Redesigning a nanobody against a PqqD family protein

The target is a PqqD family protein from Longimicrobium, and the binder is a nanobody.

Target sequence: MLNLFRRGSAATAAAPGPEARFRHSPQVTSTREGDRTVLLDHRGGAYFGLDEVGTRLWELLGGGSSLNEVAGALAAEYDAPADVLRRDTIELVSRLRAAGLVVEG
Starting nanobody sequence: QVQLVESGGGLVQAGGTLKLSCAASGSDPSITAMAWYRQAPGKQRELVASIYDDDTIEYADSVKGRFTISKDNAENTLYLRMNSLKPEDTAVYYCKAVQPLPHLIAVYWGQGTQVTVSS

Predicted structure:
């Protein structure tokens, strides 16, 4: 039974590994607006907003950083617990992958 | 990824009733807010009604008392019942879903369904 308001835990693909690397999908246009980023999926019907931390993560991934390297960079740059930043990094990358905004490789 | 498909539009005389449906589907349909928007020719898209996961509901002033938004979580469907329709309600009606996550907001739109109210 499908629930429209069910929590968005990653229930589809396995979590990406700590050494996983991703690249931005060629199907996506990004536009920087101040410290935030808007992503438009050219396949239609969706757009995505990244806040400051999400924008930094997006840039690090596009530059070739692995998940571990992204989490480490965010922990060095932002005043939040490292385990929270790691968990949020894994979750955000999983969501970006599931939405087809990044491709592993 | 979430896909939204609207249906139930059509041609109706002023004073009539229509019920719009928006079926949501996808591998990860966790959504915290849904809404109906409309866009008349030559105008900007405007909010009609919204509903949140805590059942908070908001309506545009122009439709209060005439339109009712509701959801069916078991069928993953959003509804808009439109009563006492007026020619100025003529527009393409769009379903919107919002999924706020840490550091990411995903916004999905349907392709729209045409509502035409004749005088």
């Amino acid at each position: 039974m499908l629930n429209l308001f069910r929590r968005g835990s990653a229930a589809t693909a396995a979590a990406p590994g700590p050494e996983a690397r991703f690249r931005h999908s060629p199907q996506v246009t990004s536009t920087r607006e101040g410290d935030r980023t808007v992503l438009l999926d050219h396949r239609g019907g969706a757009y995505f907003g990244l806040d400051e931390v999400g924008t930094r993560l997006w840039e690090l991934l596009g530059g070739g950083s692995s998940l571990n390297e992204v989490a480490g960079a965010l922990a060095a740059e932002y005043d939040a617990p490292a385990d929270v930043l790691r968990r949020d990094t894994i979750e955000l990358v999983s969501r970006l992958r599931a939405a087809g905004l990044v491709v592993e490789g | 990824q979430v896909q939204l498909v609207e249906s139930g539009g059509g041609l109706v005389q002023a004073g009539g009733t229509l019920k719009l449906s928006c079926a949501a589907s996808g591998s990860d349909p966790s959504i915290t807010a849904m809404a109906w928007y409309r866009q008349a020719p030559g105008k900007q898209r405007e909010l009609v009604a919204s509903i949140y996961d805590d059942d908070t509901i908001e309506y545009a002033d122009s439709v209060k008392g005439r339109f009712t938004i509701s959801k069916d979580n078991a069928e993953n469907t959003l509804y808009l019942r439109m009563n006492s329709l007026k020619p100025e309600d003529t527009a393409v009606y769009y379903c919107k879903a919002v999924q706020p996550l840490p550091h990411l907001i995903a916004v999905y739109w349907g392709q729209g369904t045409q509502v035409t109210v004749s005088s």

The structures and binding effects described here are plausible, but all of them are computed and none has been measured.

1. The starting design is the current lead, and the first step makes two mutations in it. Pro29→Glu falls in CDR1, where the proline rests against the target's Leu2. Tyr108→Ala falls near the end of CDR3, where the tyrosine covers the target's Ala46. Predicted binding change for the pair: decrease. The starting design stays the lead. The model gives no reliable placement for the variant, so its new contacts can't be read. Cutting a tyrosine down to alanine removes a large aromatic surface, which may contribute, but the two mutations are not separated.

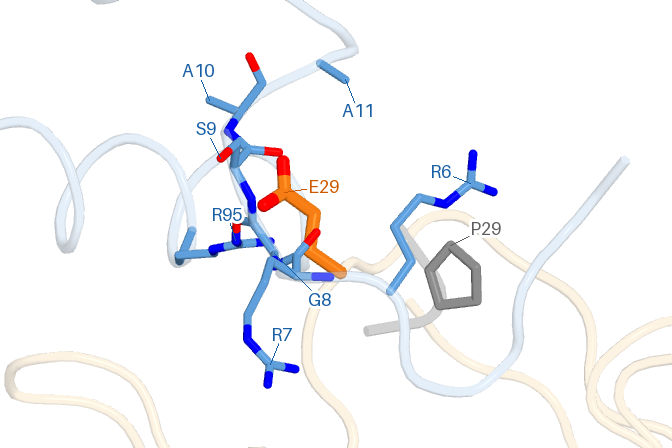
Close-up of Pro29→Glu laid onto the earlier design's pose, with the old side chain in gray, the new one in orange and target residues in blue, among them Arg6, Arg7 and Arg95. Dashes in these pictures mark polar contacts in a single prediction; the discussion ignores those that don't recur across predictions.

2. The second step returns to Pro29, now as Pro29→Arg, and adds Leu104→Phe in CDR3. Leu104 sits in a greasy patch formed by the target's Phe48, Leu50 and Leu92. Here is the call for Pro29→Arg with Leu104→Phe: predicted binding is down, and the lead is unchanged. Again no trustworthy pose emerges. Phenylalanine is just as hydrophobic as leucine but bulkier, so it may not fit the space leucine fills. Arg29 could equally be at fault.

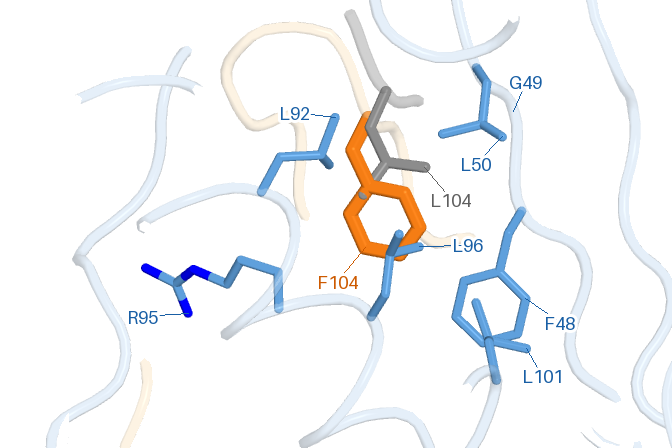
Close-up of Leu104→Phe, with the target's Phe48, Leu50 and Leu92 among the residues drawn.

3. Next come Ile31→Leu in CDR1 and Ala106→Leu in CDR3. Ile31 makes only slight contact with the target's Leu4 and Phe5, while Ala106 lies against the target's Phe48. The Ile31→Leu, Ala106→Leu variant is predicted to show far weaker binding than the current lead, which therefore stays in place. The model can't settle on how this variant docks. One likely reason is size: leucine is much larger than alanine, and position 106 may have little room to spare.

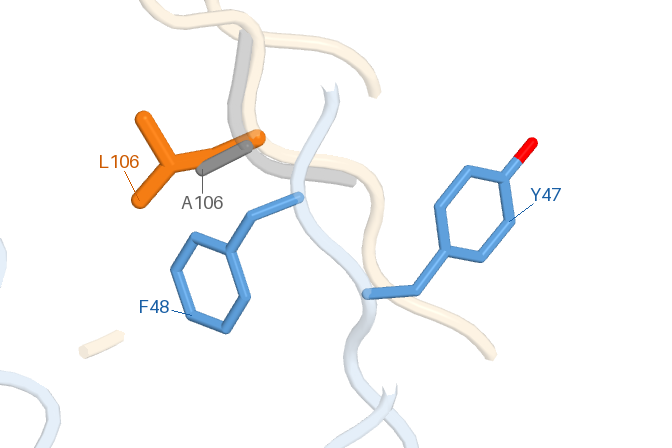
Close-up of Ala106→Leu, with the target's Tyr47 and Phe48.

4. This step pairs Asp28→Gly in CDR1 with Pro102→Arg in CDR3. Asp28 forms a salt bridge with the target's Arg95, and Pro102 just grazes the target's Leu92. Predicted affinity following the two mutations turns out lower, and the lead holds. Gly28 keeps only a faint contact with the target's Phe5, and Arg102 lightly meets Asp88 and Leu92. The binder's Ile31 now settles against Leu4, which doesn't rescue the design. Glycine makes the backbone more flexible, which may be part of the cost.

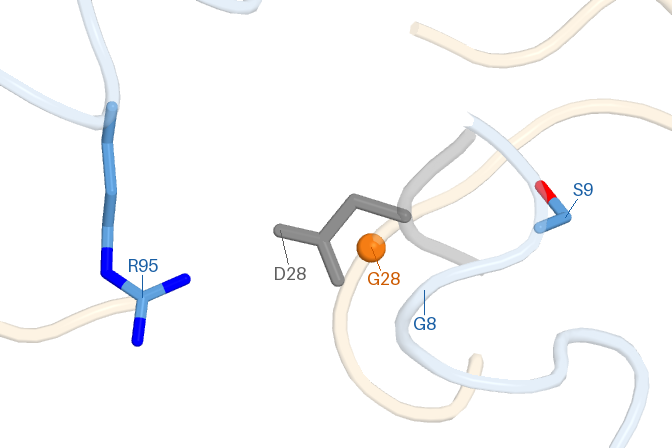
Close-up of Asp28→Gly, with the target's Gly8, Ser9 and Arg95.

5. Two neighbors in CDR1 change together: Pro29→Trp and Ser30→Gln. Pro29 rests on the target's Leu2, and Ser30 has slight contact with Arg6 and Arg95. Predicted binding change for Pro29→Trp with Ser30→Gln: none to speak of, so the lead is kept. Trp29 now skims Phe5, Arg6, Arg7 and Arg95, while Gln30 skims Phe5 and Arg6. The likely reading is that several loose contacts have replaced one firmer one, with no net gain.

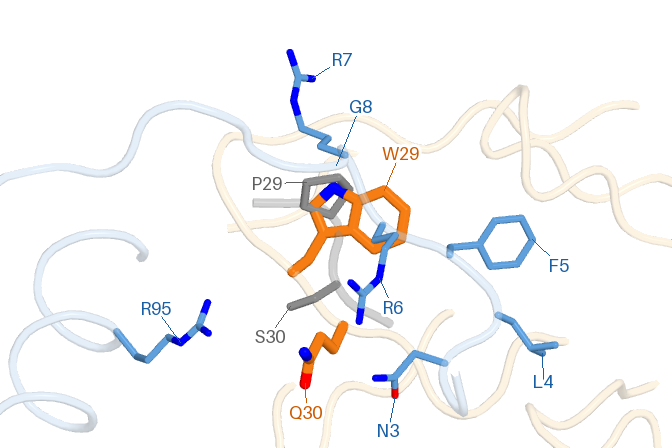
Close-up of Pro29→Trp and Ser30→Gln, with the target's Phe5, Arg6, Arg7 and Arg95 among the residues drawn.

6. Asp28 is mutated again, as Asp28→Ser, together with Ile31→Phe, also in CDR1. At stake are the salt bridge to the target's Arg95 and the light touch of Ile31 on Leu4 and Phe5. Here is the call for Asp28→Ser with Ile31→Phe: predicted binding is flat, and the lead stays. Neither new side chain has a lasting contact, the whole pose shifts, and the framework residue Asn76 lets go of the target's Leu4. The contacts don't explain why these losses cost nothing.

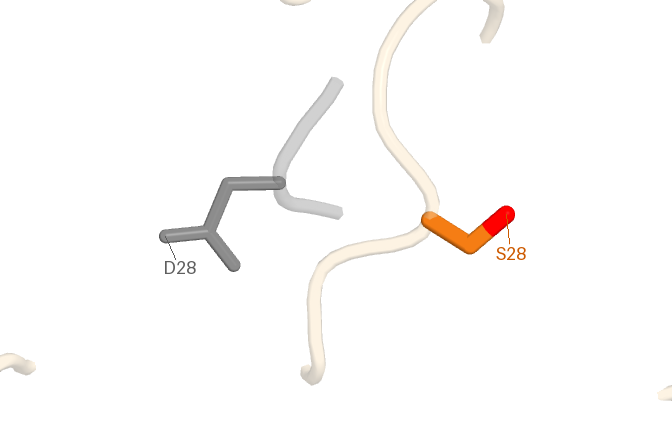
Close-up of Asp28→Ser, with the old binder laid onto the new pose and no target residue close enough to be drawn.

7. Thr32→Asn in CDR1 joins Ile105→Val in CDR3. Thr32 has no lasting contact, whereas Ile105 forms a backbone-to-backbone hydrogen bond with the target's Gly49. The Thr32→Asn, Ile105→Val variant is predicted to show binding on par with the current lead, which is retained. Asn32 brushes the target's Leu2, and Asn76 loses its packing on Leu4. Val105 keeps the bond to Gly49, as might be expected, since that bond doesn't depend on the side chain.

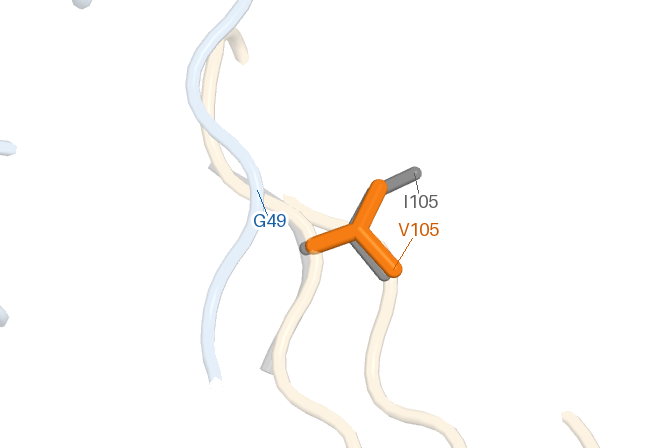
Close-up of Ile105→Val, with the target's Gly49.

8. Asp53→Glu in CDR2 is combined with Leu104→Val in CDR3. Asp53 has no lasting contact with the target, and Leu104 fills the patch of Phe48, Leu50 and Leu92. Predicted affinity following the two mutations turns out unchanged, and so does the lead. Glu53 comes just within reach of the target's Met1, while Val104 still packs against all three residues of the patch. Valine is smaller than leucine but still hydrophobic, which probably suffices here.

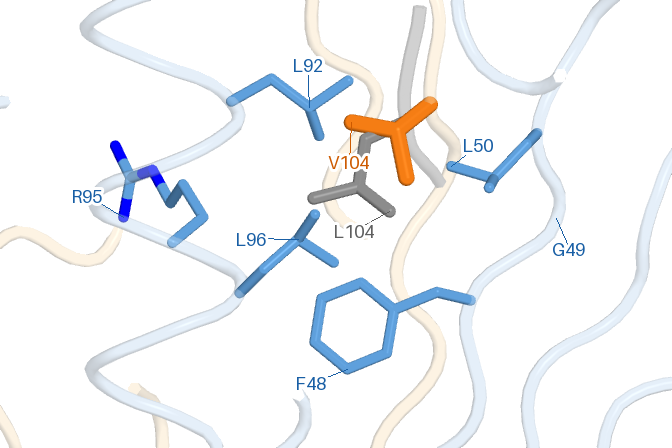
Close-up of Leu104→Val, with the target's Phe48, Leu50 and Leu92 among the residues drawn.

9. Ile31→Leu returns, this time beside Thr32→Phe, so both mutations are in CDR1. Ile31 lightly touches the target's Leu4 and Phe5, and Thr32 touches nothing for long. Predicted binding change for Ile31→Leu with Thr32→Phe: none, and the lead carries on. Leu31 now packs against Phe5, while Phe32 finds no partner. One hydrophobic side chain has replaced another at position 31. Since Leu31 is tolerated here, the large predicted loss in step 3 points more toward Leu106.

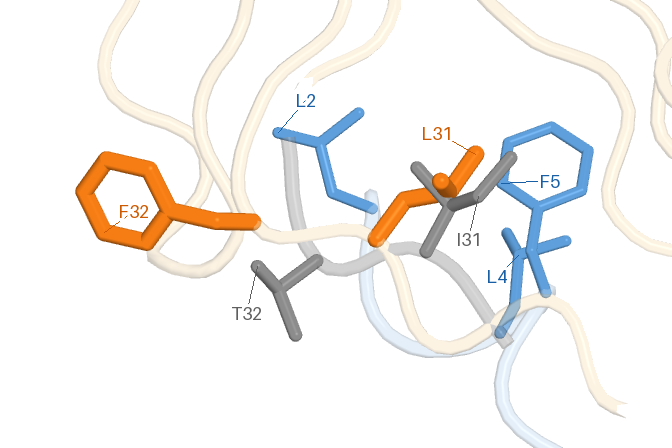
Close-up of Ile31→Leu and Thr32→Phe, with the target's Leu2, Leu4 and Phe5.

10. Position 31 changes once more, as Ile31→Met, alongside Ile105→Thr in CDR3. The old contacts are the light touch on the target's Leu4 and Phe5 and the backbone bond to Gly49. Here is the call for Ile31→Met with Ile105→Thr: predicted binding is flat, and the lead is not replaced. Met31 has no lasting contact, but Thr105 keeps the bond to Gly49. As with valine, the backbone seems to matter more at 105 than the side chain does.

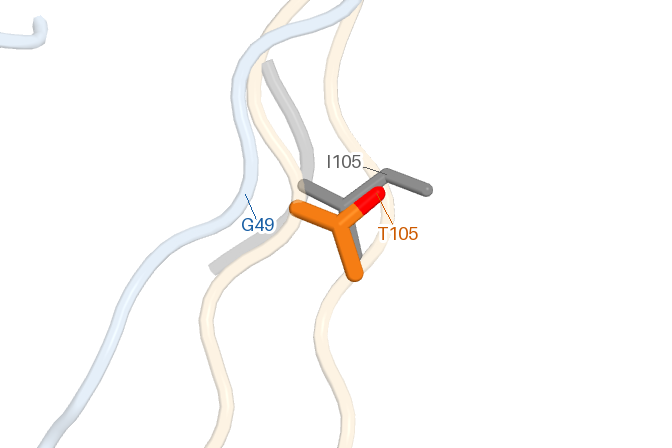
Close-up of Ile105→Thr, with the target's Gly49.

11. Asp28→Ser is now paired with Ala106→Pro in CDR3. Asp28 holds the salt bridge to the target's Arg95, and Ala106 lies against Phe48. The Asp28→Ser, Ala106→Pro variant is expected to show far weaker predicted binding than the current lead, which survives. No dependable pose is available. Ser28 was tolerated in step 6, so suspicion falls on Pro106. Proline stiffens the backbone, and the residues on either side, 105 and 107, both bond to the target through theirs.

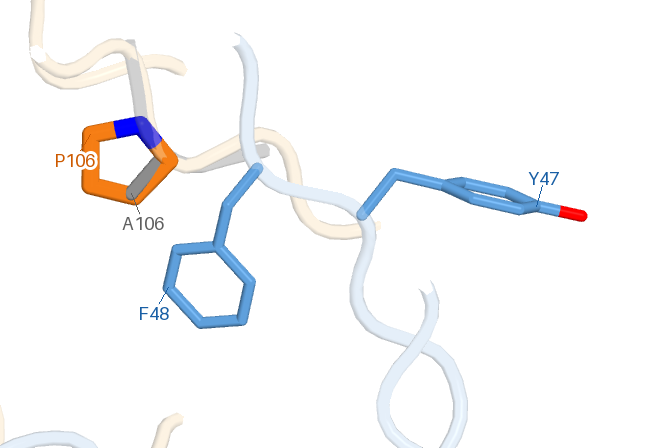
Close-up of Ala106→Pro, with the target's Tyr47 and Phe48.

12. Ser27→Asn in CDR1 and Asp53→Glu in CDR2 are tried together. Neither original residue has a lasting contact with the target. Predicted affinity following the two mutations turns out unchanged, and the lead stays. Asn27 and Glu53 find no steady partner either. Both swaps exchange one polar or charged side chain for a similar one away from the main contacts, which probably explains the neutral result.

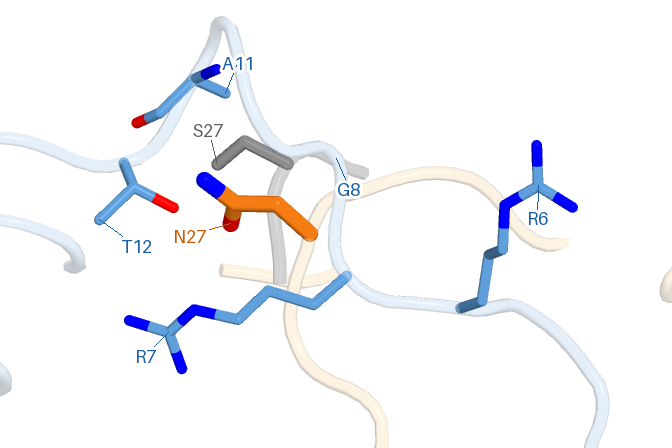
Close-up of Ser27→Asn, with the target's Arg6, Arg7 and Gly8 among the residues drawn.

13. Ile31→Met comes back in CDR1, now with Leu104→Ile in CDR3. Ile31 has its slight contact with the target's Leu4 and Phe5, and Leu104 packs on Phe48, Leu50 and Leu92. Predicted binding change for Ile31→Met with Leu104→Ile: increase. This variant becomes the current lead. Ile104 keeps all three contacts, Met31 has none that lasts, and the framework residue Asn73 gains a side-chain hydrogen bond to the backbone of the target's Asn3. Isoleucine has leucine's size but a different shape, which may suit the patch better, though the pair was tested only as a unit.

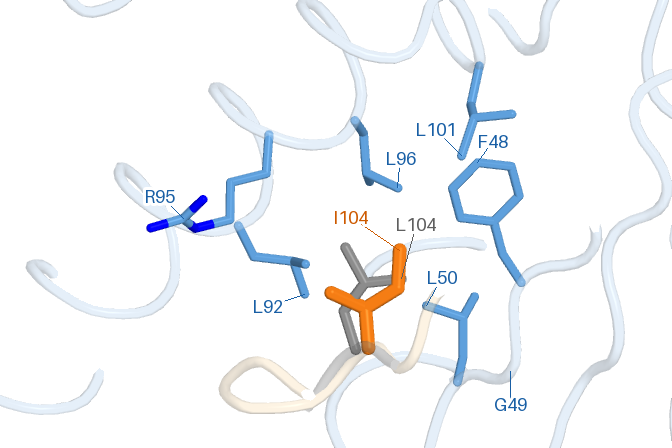
Close-up of Leu104→Ile, with the target's Phe48, Leu50 and Leu92 among the residues drawn.

14. Working from the new lead, this step makes Ser30→Met in CDR1 and Ile104→Thr in CDR3. Ser30 lightly touches the target's Phe5, and Ile104 occupies the Phe48, Leu50 and Leu92 patch. Here is the call for Ser30→Met with Ile104→Thr: predicted binding is sharply down, and the lead from step 13 remains. The model offers no pose worth interpreting. Threonine puts a polar hydroxyl where the surroundings are greasy, a likely reason for the drop, although Met30 isn't ruled out.

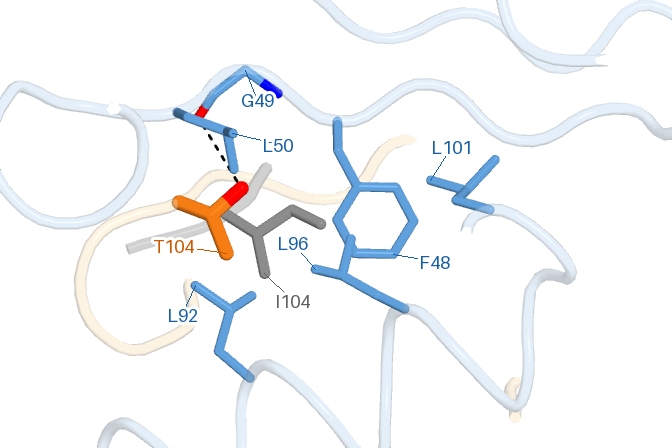
Close-up of Ile104→Thr, with the target's Phe48, Leu50 and Leu92 among the residues drawn.

15. Pro29→Asp in CDR1 goes with Pro102→Leu in CDR3. In the current lead, Pro29 packs on the target's Arg6, and Pro102 grazes Leu92. The Pro29→Asp, Pro102→Leu variant is predicted to show far weaker binding than the current lead, which is kept. Asp29 does gain a salt bridge with Arg95, and Leu102 presses on Asp88. But the pose shifts: Met34 and Lys71 of the binder lose their packing on the target's Leu4, and Asn73 loses its bond to Asn3. One new charge pair probably can't repay those losses.

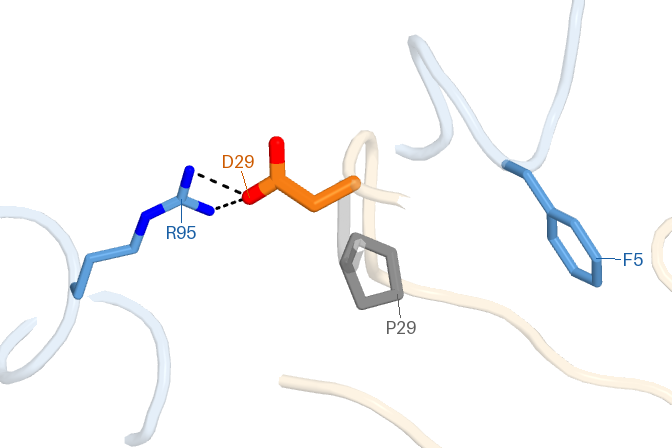
Close-up of Pro29→Asp, with the old binder laid onto the new pose and the target's Phe5 and Arg95 drawn.

16. Both mutations now fall in CDR3: Pro100→Val and Ile105→Thr. Pro100 has no lasting contact, while Ile105 packs on the target's Gly49 and bonds to it through the backbone. Predicted affinity following the two mutations turns out higher, and this variant becomes the current lead. Val100 still touches nothing for long. Thr105 keeps the backbone bond but not the packing, and the binder's Gln1 gains a backbone-to-backbone hydrogen bond with the target's Ala98. These contacts hardly account for the gain, and the two mutations can't be ranked.

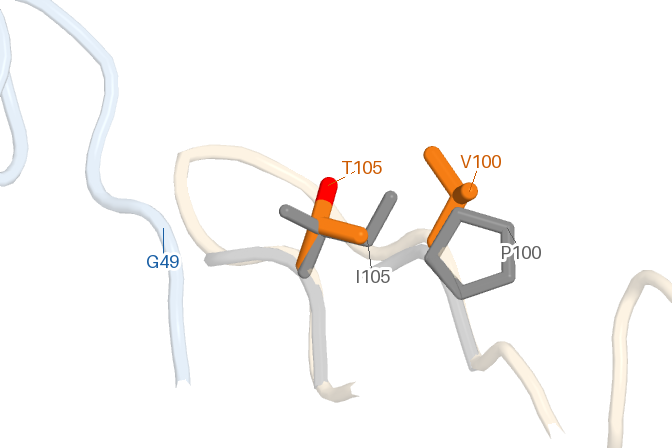
Close-up of Ile105→Thr and Pro100→Val, with the target's Gly49.

17. From this lead, CDR1 receives Ser27→Asn and Ser30→Ala. Ser27 brushes the target's Ala98, and Ser30 brushes Asn3 and Arg6. Predicted binding change for Ser27→Asn with Ser30→Ala: none, so the step 16 design stays in front. Asn27 loses its contact, and Ala30 lightly meets Leu2 and Phe5. Elsewhere, Asp53 packs on Met1 and forms a backbone-to-backbone bond with Leu2, Lys71 packs on Leu2, and Gln1 loses its bond to Ala98. Gains and losses seem to offset each other.

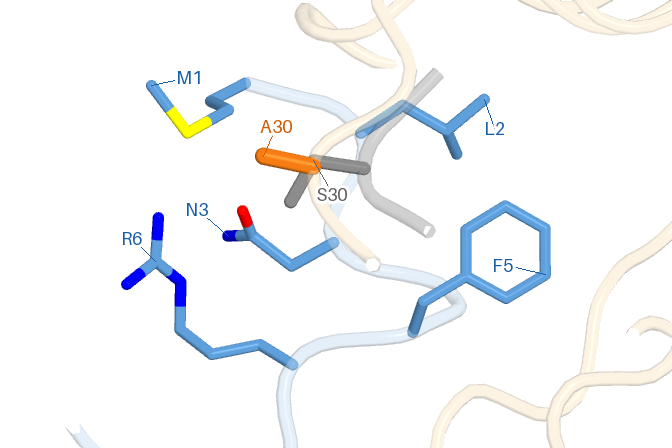
Close-up of Ser30→Ala, with the target's Met1, Leu2, Asn3, Phe5 and Arg6.

18. Gly26→Val and Ser27→Asp alter the start of CDR1. Gly26 has no lasting contact, and Ser27 only brushes the target's Ala98. Here is the call for Gly26→Val with Ser27→Asp: predicted binding is flat, and the lead stays. Val26 and Asp27 both come near the target's Arg7 without holding it, and Gln1 again loses its bond to Ala98. An acidic side chain near an arginine is favorable in principle, but so loose a contact probably adds little.

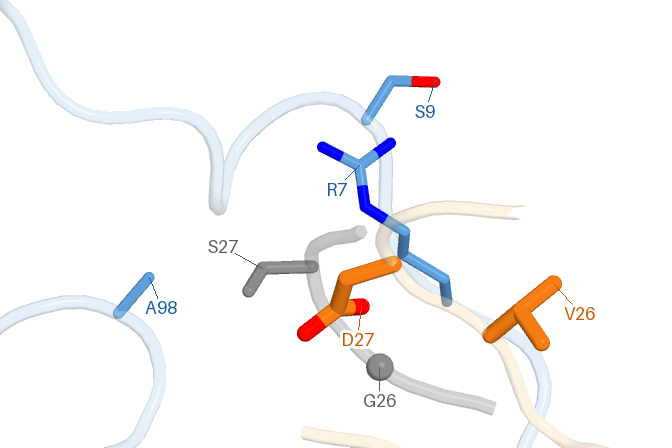
Close-up of Ser27→Asp and Gly26→Val, with the target's Arg7, Ser9 and Ala98.

19. Here Met34→Leu in CDR1 is joined by Thr105→Val in CDR3. Met34 packs on the target's Leu4 and Phe5, and Thr105 holds the backbone bond to Gly49. The Met34→Leu, Thr105→Val variant is predicted to show binding on par with the current lead, which is retained. Leu34 keeps both hydrophobic contacts, and Val105 keeps the bond. The Gln1 bond disappears for the third time without a predicted cost, so it is unlikely to be decisive.

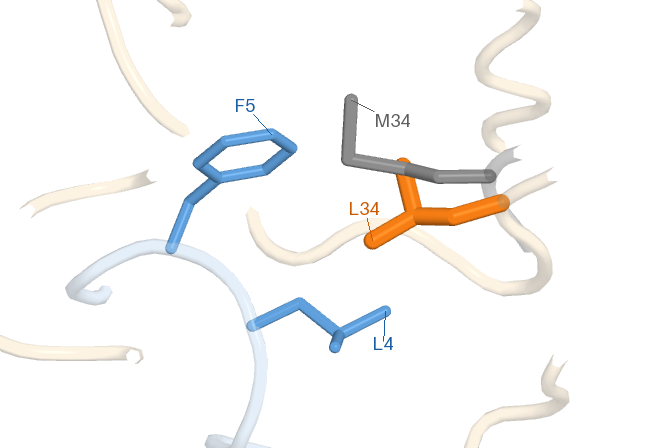
Close-up of Met34→Leu, with the target's Leu4 and Phe5.

The best design overall is the one from step 16. It differs from the start by Ile31→Met, Pro100→Val, Leu104→Ile and Ile105→Thr, and its predicted binding is far better than the starting design's. The model is only moderately confident in its interface.

Final nanobody sequence: QVQLVESGGGLVQAGGTLKLSCAASGSDPSMTAMAWYRQAPGKQRELVASIYDDDTIEYADSVKGRFTISKDNAENTLYLRMNSLKPEDTAVYYCKAVQVLPHITAVYWGQGTQVTVSS

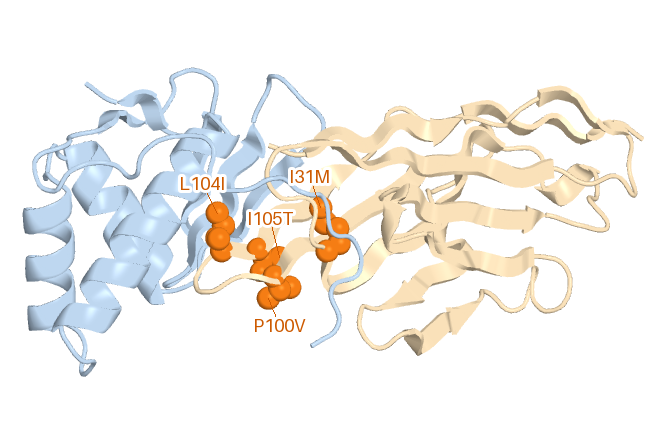
The whole final complex, with the target in pale blue, the binder in pale orange and the side chains that differ from the start as orange spheres.

What this target wants from a binder, as far as the predictions go, is a CDR3 that lies along its strand from Gly45 to Leu50 and reaches Asp51. Binder residues 103, 105, 107 and 109 all bond to this stretch through their backbones, so the predictions favor leaving that backbone undisturbed. At 105, isoleucine, valine and threonine all keep the bond. His103, never mutated here, also meets Asp51 through its side chain.

Position 104 needs a mid-sized hydrophobic side chain for the patch of Phe48, Leu50 and Leu92. Isoleucine is in the best design and valine is tolerated, while phenylalanine and threonine both appear in losing pairs. Position 106 is best left as alanine: leucine and proline each come with a large predicted loss, beside partners that were tolerated elsewhere. Tyr108 is worth keeping, though its one replacement was tested alongside another mutation.

CDR1 and the nearby framework cover the target's Leu4 and Phe5. Position 34 wants a hydrophobic side chain, methionine or leucine, and position 31 accepts several. At 29, glutamate, arginine and aspartate all sit in losing pairs while tryptophan is neutral, so charge there looks risky but isn't proven harmful. Asp28 pairs with Arg95, yet serine is tolerated in its place, so that salt bridge looks helpful rather than essential. Arginine and leucine at 102 also appear only in losing pairs, which makes proline the cautious choice.